User: What is the target?

Advisor: It is an MSP domain-containing protein from Caenorhabditis, possibly just one domain of it.

User: These are the sequences.

Target: MGVELSLDPPVCPIQAMGGKSTHKMINHTDKIIAFKIKSSNNSNYSVNQIFGIIKVSETFTLVITRKPGKPQADKLVIQYVAIGEDVTDAKAVFATPNPTGVFDGETIIKLSAAE

Starting nanobody: QVQLVESGGGSVQAGGSLRLSCAASGNTLYVSTYGWFRQAPGKEREGVAALRAYSGRTYYADSVKGRFTVSLDNAKNTVYLQMNSLKPEDTALYYCAAAENLPVSLLFRPSGYAYWGQGTQVTVSA

Predicted complex (target, then binder):
């Protein structure tokens, strides 16, 4: 398997003229996960929610928005960590820069607005 | 495609130090993880150290903790492995590797990495 967190669809098709793209973030593990999302280009890209929790067999709806701008290759980095059932605040989890759990990881989403 | 070129290998006496370099080129924007692996004659390739390119978080095999340090110079796209207090059992061909997306369970598994250098030899004499 080798994949703990994925997006569906996995490709963000937004071009340089801007737009929105909607993805389901899917937790493939048997653990609750907390996530934090960062962008390599905060000037042009934003997301509907930077922190979140995805329970076992749950999905989270991620909306990526791009402002119009010059064609440029960028990325989102989704950091994630396994958390216990009693944890309800993902932002608090990531107050420690590199939190650890039973597992942790990072997923890169390519943002390749070519035009 | 990512190209990796290791350098800095050589021969040292036990207790000595070496610094390996791994110059990364090509499209490195989507590399999430760099790893250092080593392979001694007759043994399987084993993970030594790993570094998350974005967060800078580092991971080490138990056999090298406290002696080896992995780091990244983003300006040069170069990964380093500082090896101190070297032992004869550290003798091996050392490889740099890179992956785009890699769960923590695969950090020290060669099968998790898509890009590999050709290796640089480290020899530690008693």
């Amino acid at each position: 398997m080798g994949v703990e967190l994925s997006l569906d669809p996995p490709v963000c098709p937004i071009q340089a003229m801007g737009g929105k793209s909607t993805h389901k973030m899917i937790n493939h593990t048997d653990k609750i996960i907390a996530f934090k999302i960062k962008s390599s280009n905060n000037s042009n890209y934003s997301v509907n929610q930077i922190f979140g929790i995805i329970k076992v067999s749950e999905t989270f709806t991620l909306v990526i928005t791009r402002k119009p701008g010059k064609p440029q290759a960028d990325k989102l980095v989704i950091q994630y960590v396994a958390i216990g059932e009693d944890v309800t605040d993902a932002k608090a989890v990531f107050a420690t820069p590199n939190p650890t759990g039973v597992f942790d990881g990072e997923t890169i989403i390519k943002l390749s607005a070519a035009e | 495609q990512v190209q990796l070129v290791e350098s800095g290998g050589g021969s040292v006496q036990a207790g000595g130090s070496l610094r390996l370099s791994c110059a990364a080129s090509g499209n490195t924007l989507y590399v999430s993880t760099y790893g250092w692996f080593r392979q001694a004659p007759g043994k399987e390739r084993e993970g030594v150290a790993a570094l998350r390119a974005y967060s800078g978080r580092t991971y080490y095999a138990d056999s090298v903790k406290g002696r080896f340090t992995v780091s990244l110079d983003n300006a040069k796209n170069t990964v380093y492995l500082q090896m101190n207090s070297l032992k004869p059992e550290d003798t091996a061909l050392y490889y740099c590797a890179a992956a785009e997306n890699l769960p923590v369970s695969l950090l020290f598994r060669p099968s998790g990495y898509a890009y590999w250098g050709q290796g640089t030899q480290v020899t530690v004499s008693a």

Where is the site?

Advisor: It lies mainly on strands, around target residues Asp74 to Val77 and Asp104 to Lys110, plus nearby loops and the N-terminus. Numbering is sequential along each chain, not an antibody scheme. All structures and outcomes here are computed, with no lab measurement behind them.

User: Each step makes one swap in the parent sequence, the best binder so far. Binder Leu29 in CDR1 touches target Ala73, Asp74 and Lys75, with a backbone hydrogen bond to Lys75. How would you describe the impact of p.Leu29Pro?

Advisor: Strongly negative, most likely. No reliable bound arrangement is predicted. Proline lacks an amide hydrogen and restricts the backbone, so it may disrupt the pairing with Lys75.

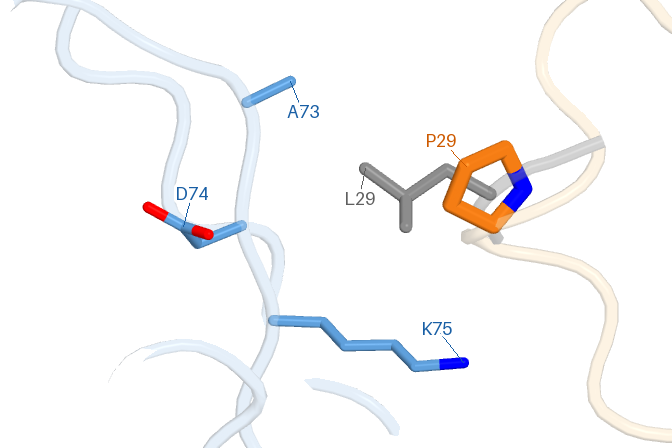
The p.Leu29Pro swap beside target Ala73, Asp74 and Lys75, with the old side chain gray, the new one orange and target residues blue. Throughout, dashed lines are the polar contacts of just the one model drawn; a bond that most other predictions lack is treated as absent in the text.

User: Binder Val104 in CDR3 rests against target Asp104. Say what p.Val104Asn does to the interaction.

Advisor: Nothing notable; it is predicted to hold. Asparagine keeps the contact and adds a hydrogen bond to that aspartate's backbone, perhaps only repaying the cost of shedding water. The parent sequence stays.

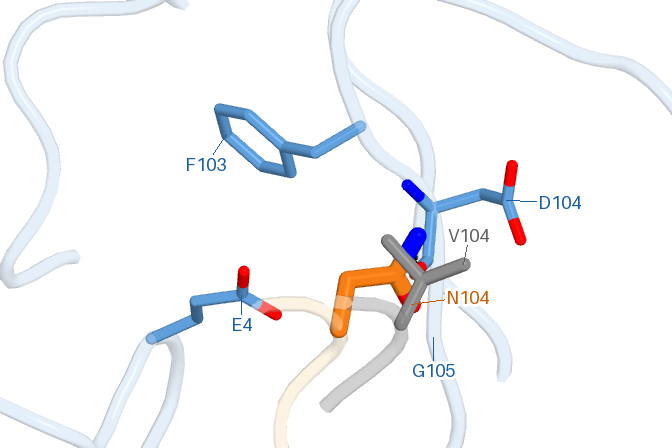
The p.Val104Asn swap with target Glu4, Phe103, Asp104 and Gly105.

User: Binder Leu106 in CDR3 has no consistent target contact. Would p.Leu106Asp bind better or worse than the parent sequence?

Advisor: Neither; the prediction is about the same. Aspartate finds no steady partner either, which probably explains the tolerance, although binder Arg57 loses its hydrogen bond to the target's Pro99 backbone.

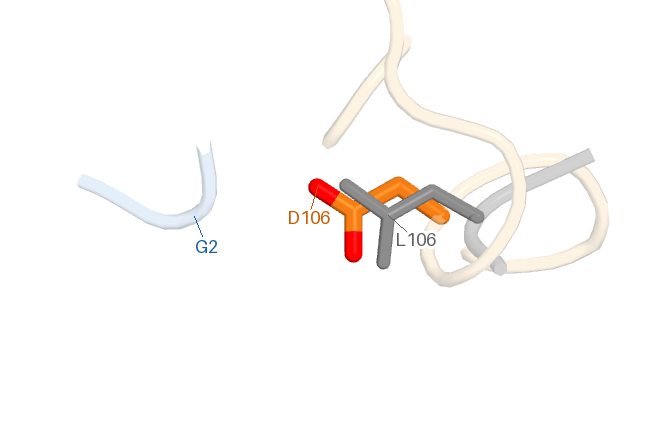
The p.Leu106Asp swap with target Gly2.

User: Binder Tyr54 in CDR2 hydrogen-bonds to target Lys38 and leans on Val77. Suppose p.Tyr54His were introduced. What would happen?

Advisor: Binding would likely improve, and this becomes the parent sequence. Histidine leaves Lys38, keeps Val77 and hydrogen-bonds to target Lys75 and Glu106, also reaching Glu106 through its backbone. Its smaller ring, able to donate and accept hydrogen bonds, seems to suit these opposite charges. Elsewhere, binder Arg52 bonds to the target's Asp104 backbone, while binder Tyr30 and Pro103 reach target Ile108 and Val3, respectively.

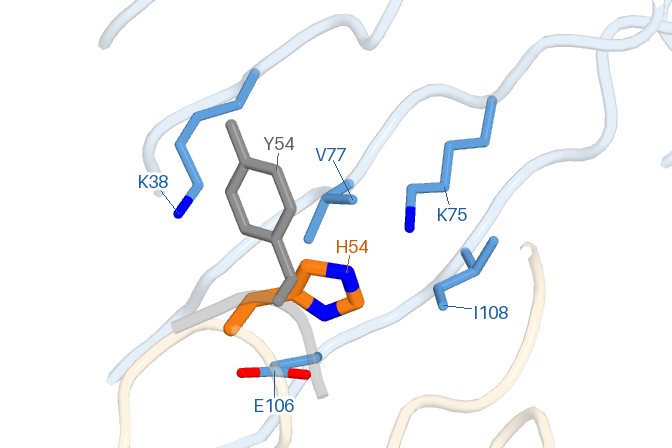
The p.Tyr54His swap with target Lys38, Lys75, Val77, Glu106 and Ile108.

User: Binder Val104 now touches target Phe103 and has a backbone hydrogen bond to Glu4. Is p.Val104Asn something I'd regret ordering in this background?

Advisor: No, it is predicted to improve binding, and it joins the parent sequence. Asparagine keeps both contacts and bonds to the target's Asp104 backbone, though binder Pro103 lets go of target Val3. The same swap was neutral earlier, so its value may depend on how CDR3 sits once binder His54 is present.

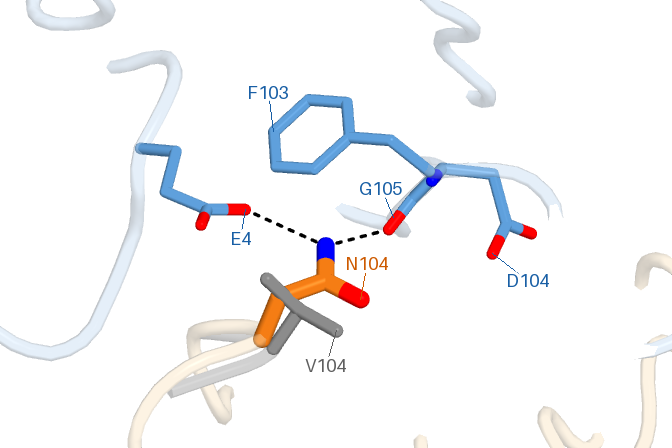
The p.Val104Asn swap with target Glu4, Phe103, Asp104 and Gly105.

User: Binder Ser32 in CDR1 lies against target Ile108. Does p.Ser32Tyr impair binding?

Advisor: Yes, severely, according to the prediction, which yields no trustworthy complex. There is probably too little room beside Ile108 for an aromatic ring.

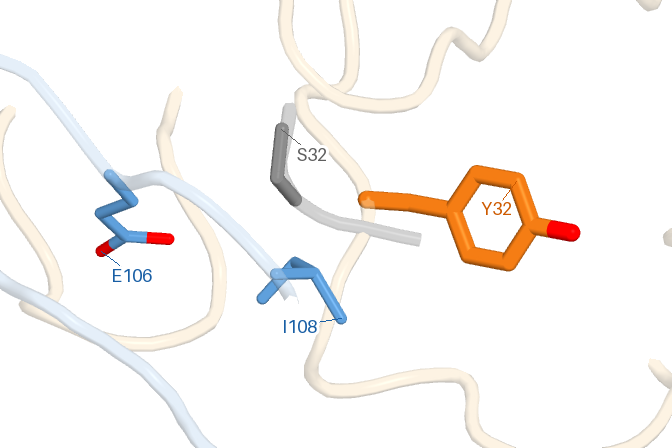
The p.Ser32Tyr variant laid onto the earlier pose, with target Glu106 and Ile108.

User: How would you describe the impact of p.Ser32Met, at that same contact with target Ile108?

Advisor: Very negative, most likely. Again the binder cannot be placed with confidence. Methionine is flexible and normally suits an isoleucine neighbor, so size looks like the problem.

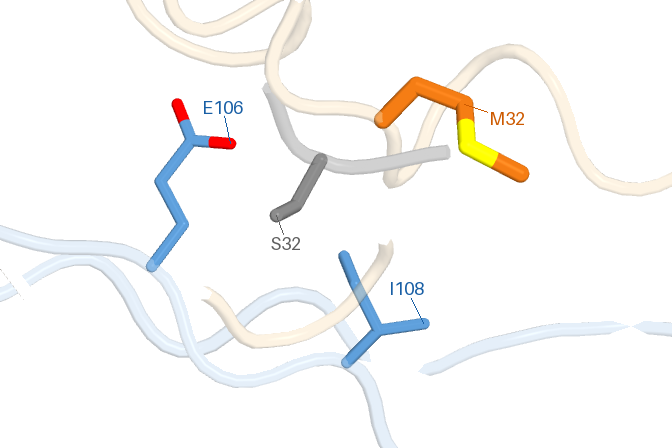
The p.Ser32Met variant laid onto the earlier pose, with target Glu106 and Ile108.

User: Binder Ala53 in CDR2 only grazes target Glu106. Say what p.Ala53Arg does to the interaction.

Advisor: Little; predicted binding holds, and alanine stays. Arginine ends up near the similarly charged target Lys75, and binder Ser55 loses a hydrogen bond to Glu106. Both look unfavorable, so the contacts don't explain the tolerance.

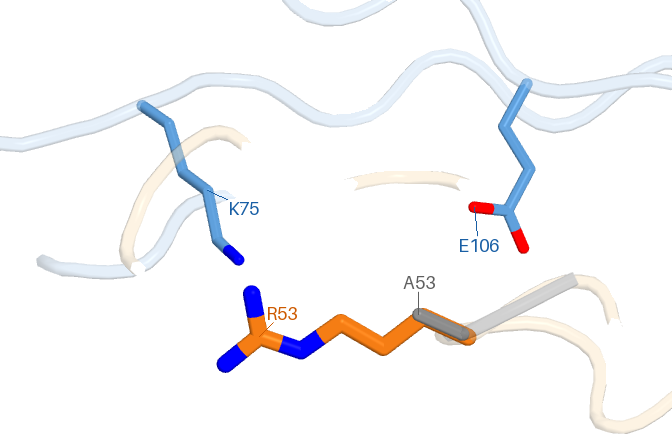
The p.Ala53Arg swap with target Lys75 and Glu106.

User: Binder Tyr59 in CDR2 hydrogen-bonds to target Asp104. I'm deciding whether to order p.Tyr59Lys. Does it bind better or worse?

Advisor: Better, by the prediction, making it the new parent sequence. Lysine forms a salt bridge with that aspartate, lies along target Val102 and hydrogen-bonds to its backbone. A flexible positive side chain plausibly suits this acidic spot better than a hydroxyl does. Binder Arg52 also settles against target Asp104 and Gly105, and binder Asn104 against target Glu4, while binder Arg57 loses its bond to the target's Pro99 backbone.

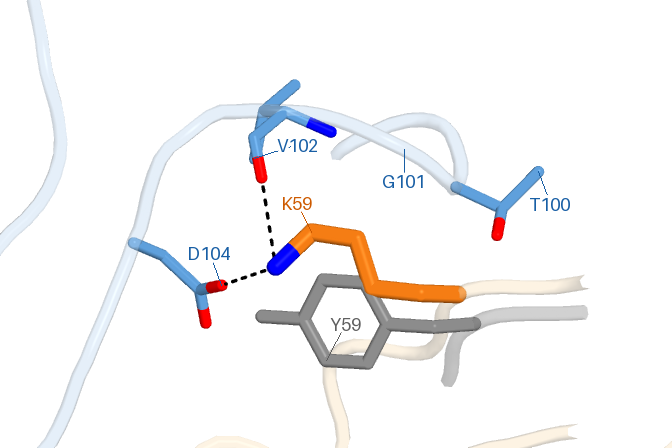
The p.Tyr59Lys swap with target Thr100, Gly101, Val102 and Asp104.

User: Binder Pro103 in CDR3 sits against target Gly2 and Glu4. What would happen with p.Pro103Tyr?

Advisor: Binding would probably weaken. Tyrosine spreads across target Met1 through Glu4, but binder Arg52 loses its packing with target Asp104 and Gly105. Extra contact with a chain end may not make up for that, or for losing proline's rigidity.

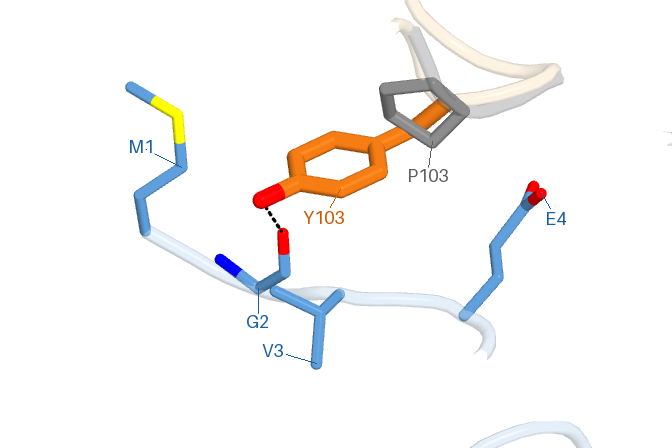
The p.Pro103Tyr swap with target Met1, Gly2, Val3 and Glu4.

User: Binder Ser105 in CDR3 just brushes target Glu4. Would I regret ordering p.Ser105Gly?

Advisor: Not really; predicted binding is essentially unchanged. Glycine's contact is equally faint, suggesting the serine side chain contributes little. The parent sequence stays.

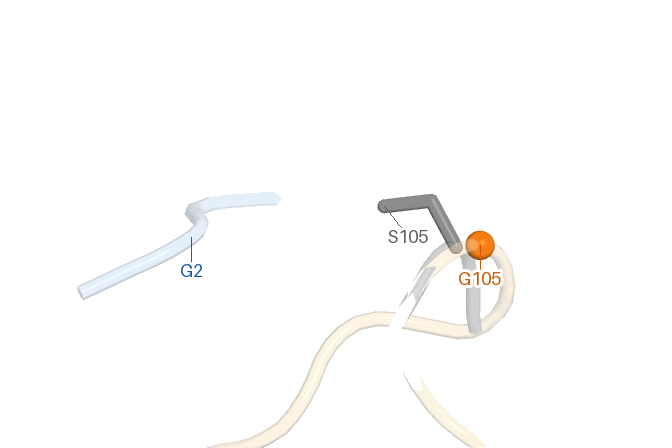
The p.Ser105Gly swap with target Gly2.

User: Back at binder Ser32, against target Ile108, does p.Ser32Trp impair binding?

Advisor: Yes, the predicted loss is large, and no dependable complex emerges. Tryptophan, like tyrosine and methionine, is much bigger than serine, which supports the idea of a tight space.

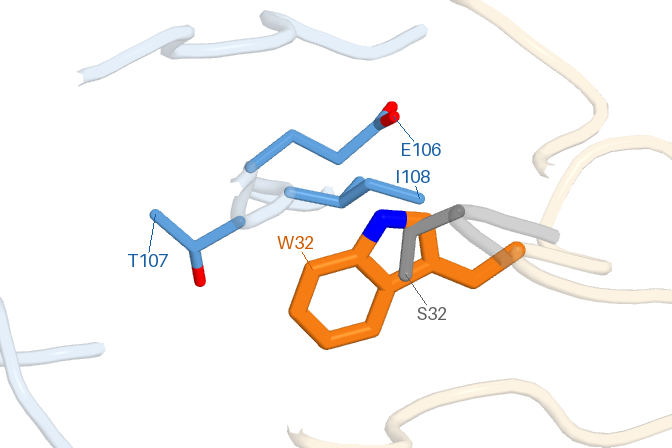
The p.Ser32Trp variant laid onto the earlier pose, with target Glu106, Thr107 and Ile108.

User: Binder Tyr30 in CDR1 hydrogen-bonds to the target's Asp74 backbone and touches Lys75, Ile108 and Lys110. How would you describe the impact of p.Tyr30Leu?

Advisor: Negligible, most likely, so tyrosine stays. Leucine keeps only the Lys110 contact, and binder Glu100 loses its salt bridge to that lysine. The contacts don't explain why this costs so little.

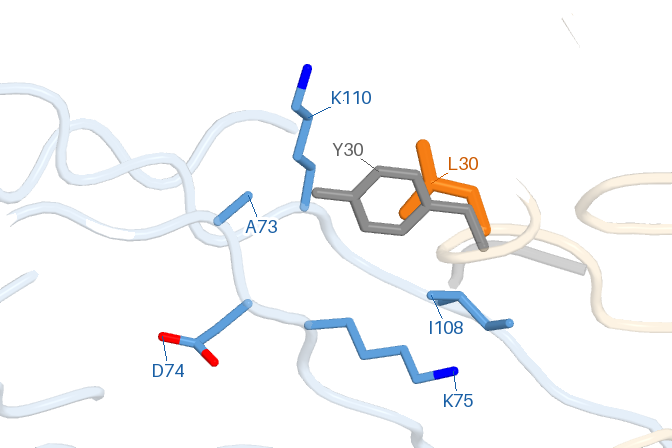
The p.Tyr30Leu swap with target Ala73, Asp74, Lys75, Ile108 and Lys110.

User: Binder Asn104 now touches target Glu4 and Phe103, bonds to Glu4 through backbone and side chain, and bonds to the target's Asp104 backbone. Say what p.Asn104Val does.

Advisor: It loosens the predicted interaction. Valine keeps the packing and its backbone bond to Glu4, and binder Leu106 picks up target Met1. The side-chain hydrogen bonds disappear, though, which is the likely cost.

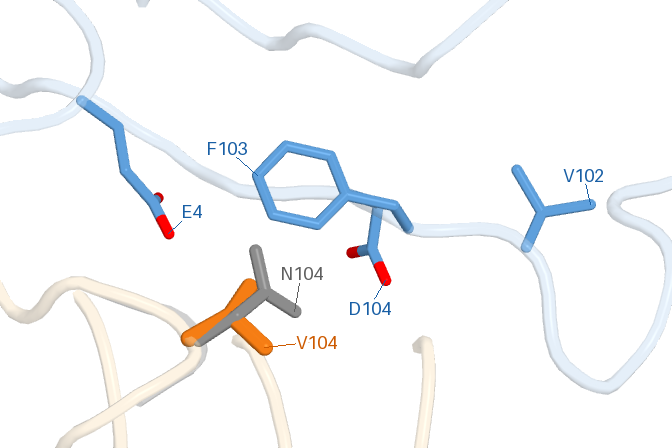
The p.Asn104Val swap with target Glu4, Val102, Phe103 and Asp104.

User: Starting from those same binder Asn104 contacts, does p.Asn104Leu bind better or worse?

Advisor: Worse; predicted binding drops. Leucine retains only Phe103 and the backbone bond to Glu4, and binder Arg52 loses its packing with target Asp104 and Gly105. Leucine resembles asparagine in shape, so the polar amide seems to be what matters in this background.

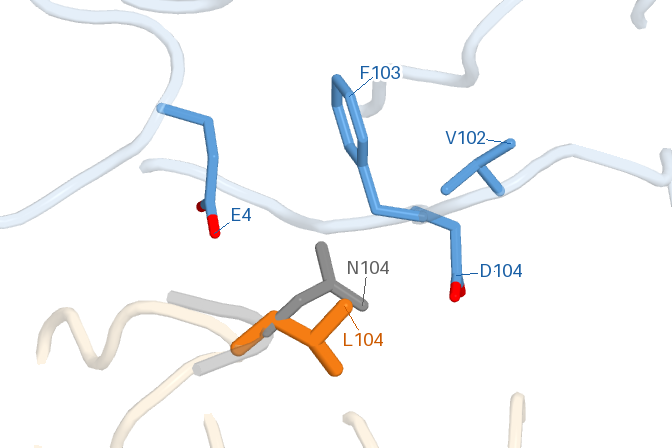
The p.Asn104Leu swap with target Glu4, Val102, Phe103 and Asp104.

User: Which design is best overall?

Advisor: The one carrying p.Tyr54His/p.Tyr59Lys/p.Val104Asn. It is predicted to bind far better than the start, with a confidently modelled interface.

Its sequence: QVQLVESGGGSVQAGGSLRLSCAASGNTLYVSTYGWFRQAPGKEREGVAALRAHSGRTKYADSVKGRFTVSLDNAKNTVYLQMNSLKPEDTALYYCAAAENLPNSLLFRPSGYAYWGQGTQVTVSA

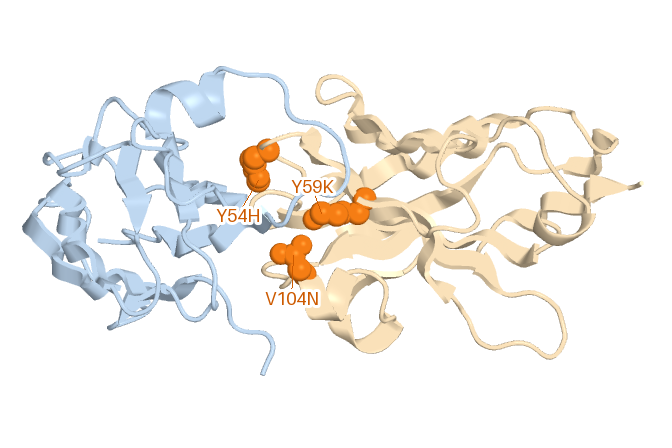
The whole final complex, with the target pale blue, the binder pale orange and side chains that differ from the start as orange spheres.

User: What does this target want from a binder?

Advisor: The predictions favor well-placed polar and charged groups. In CDR2, that means histidine at 54, bridging target Lys75 and Glu106, and lysine at 59, joining binder Arg52 and Arg57 around target Asp104. In CDR3, with His54 present, they favor asparagine at 104, bonding to target Glu4 and the target's Asp104 backbone. In CDR1, they favor keeping Leu29 with its backbone bond to target Lys75, and the small Ser32 against target Ile108.

Binder positions 30, 53, 105 and 106 each tolerate the one swap tried, without predicted gain. The predictions argue against proline at 29, bulk at 32, tyrosine in place of Pro103, and valine or leucine in place of Asn104.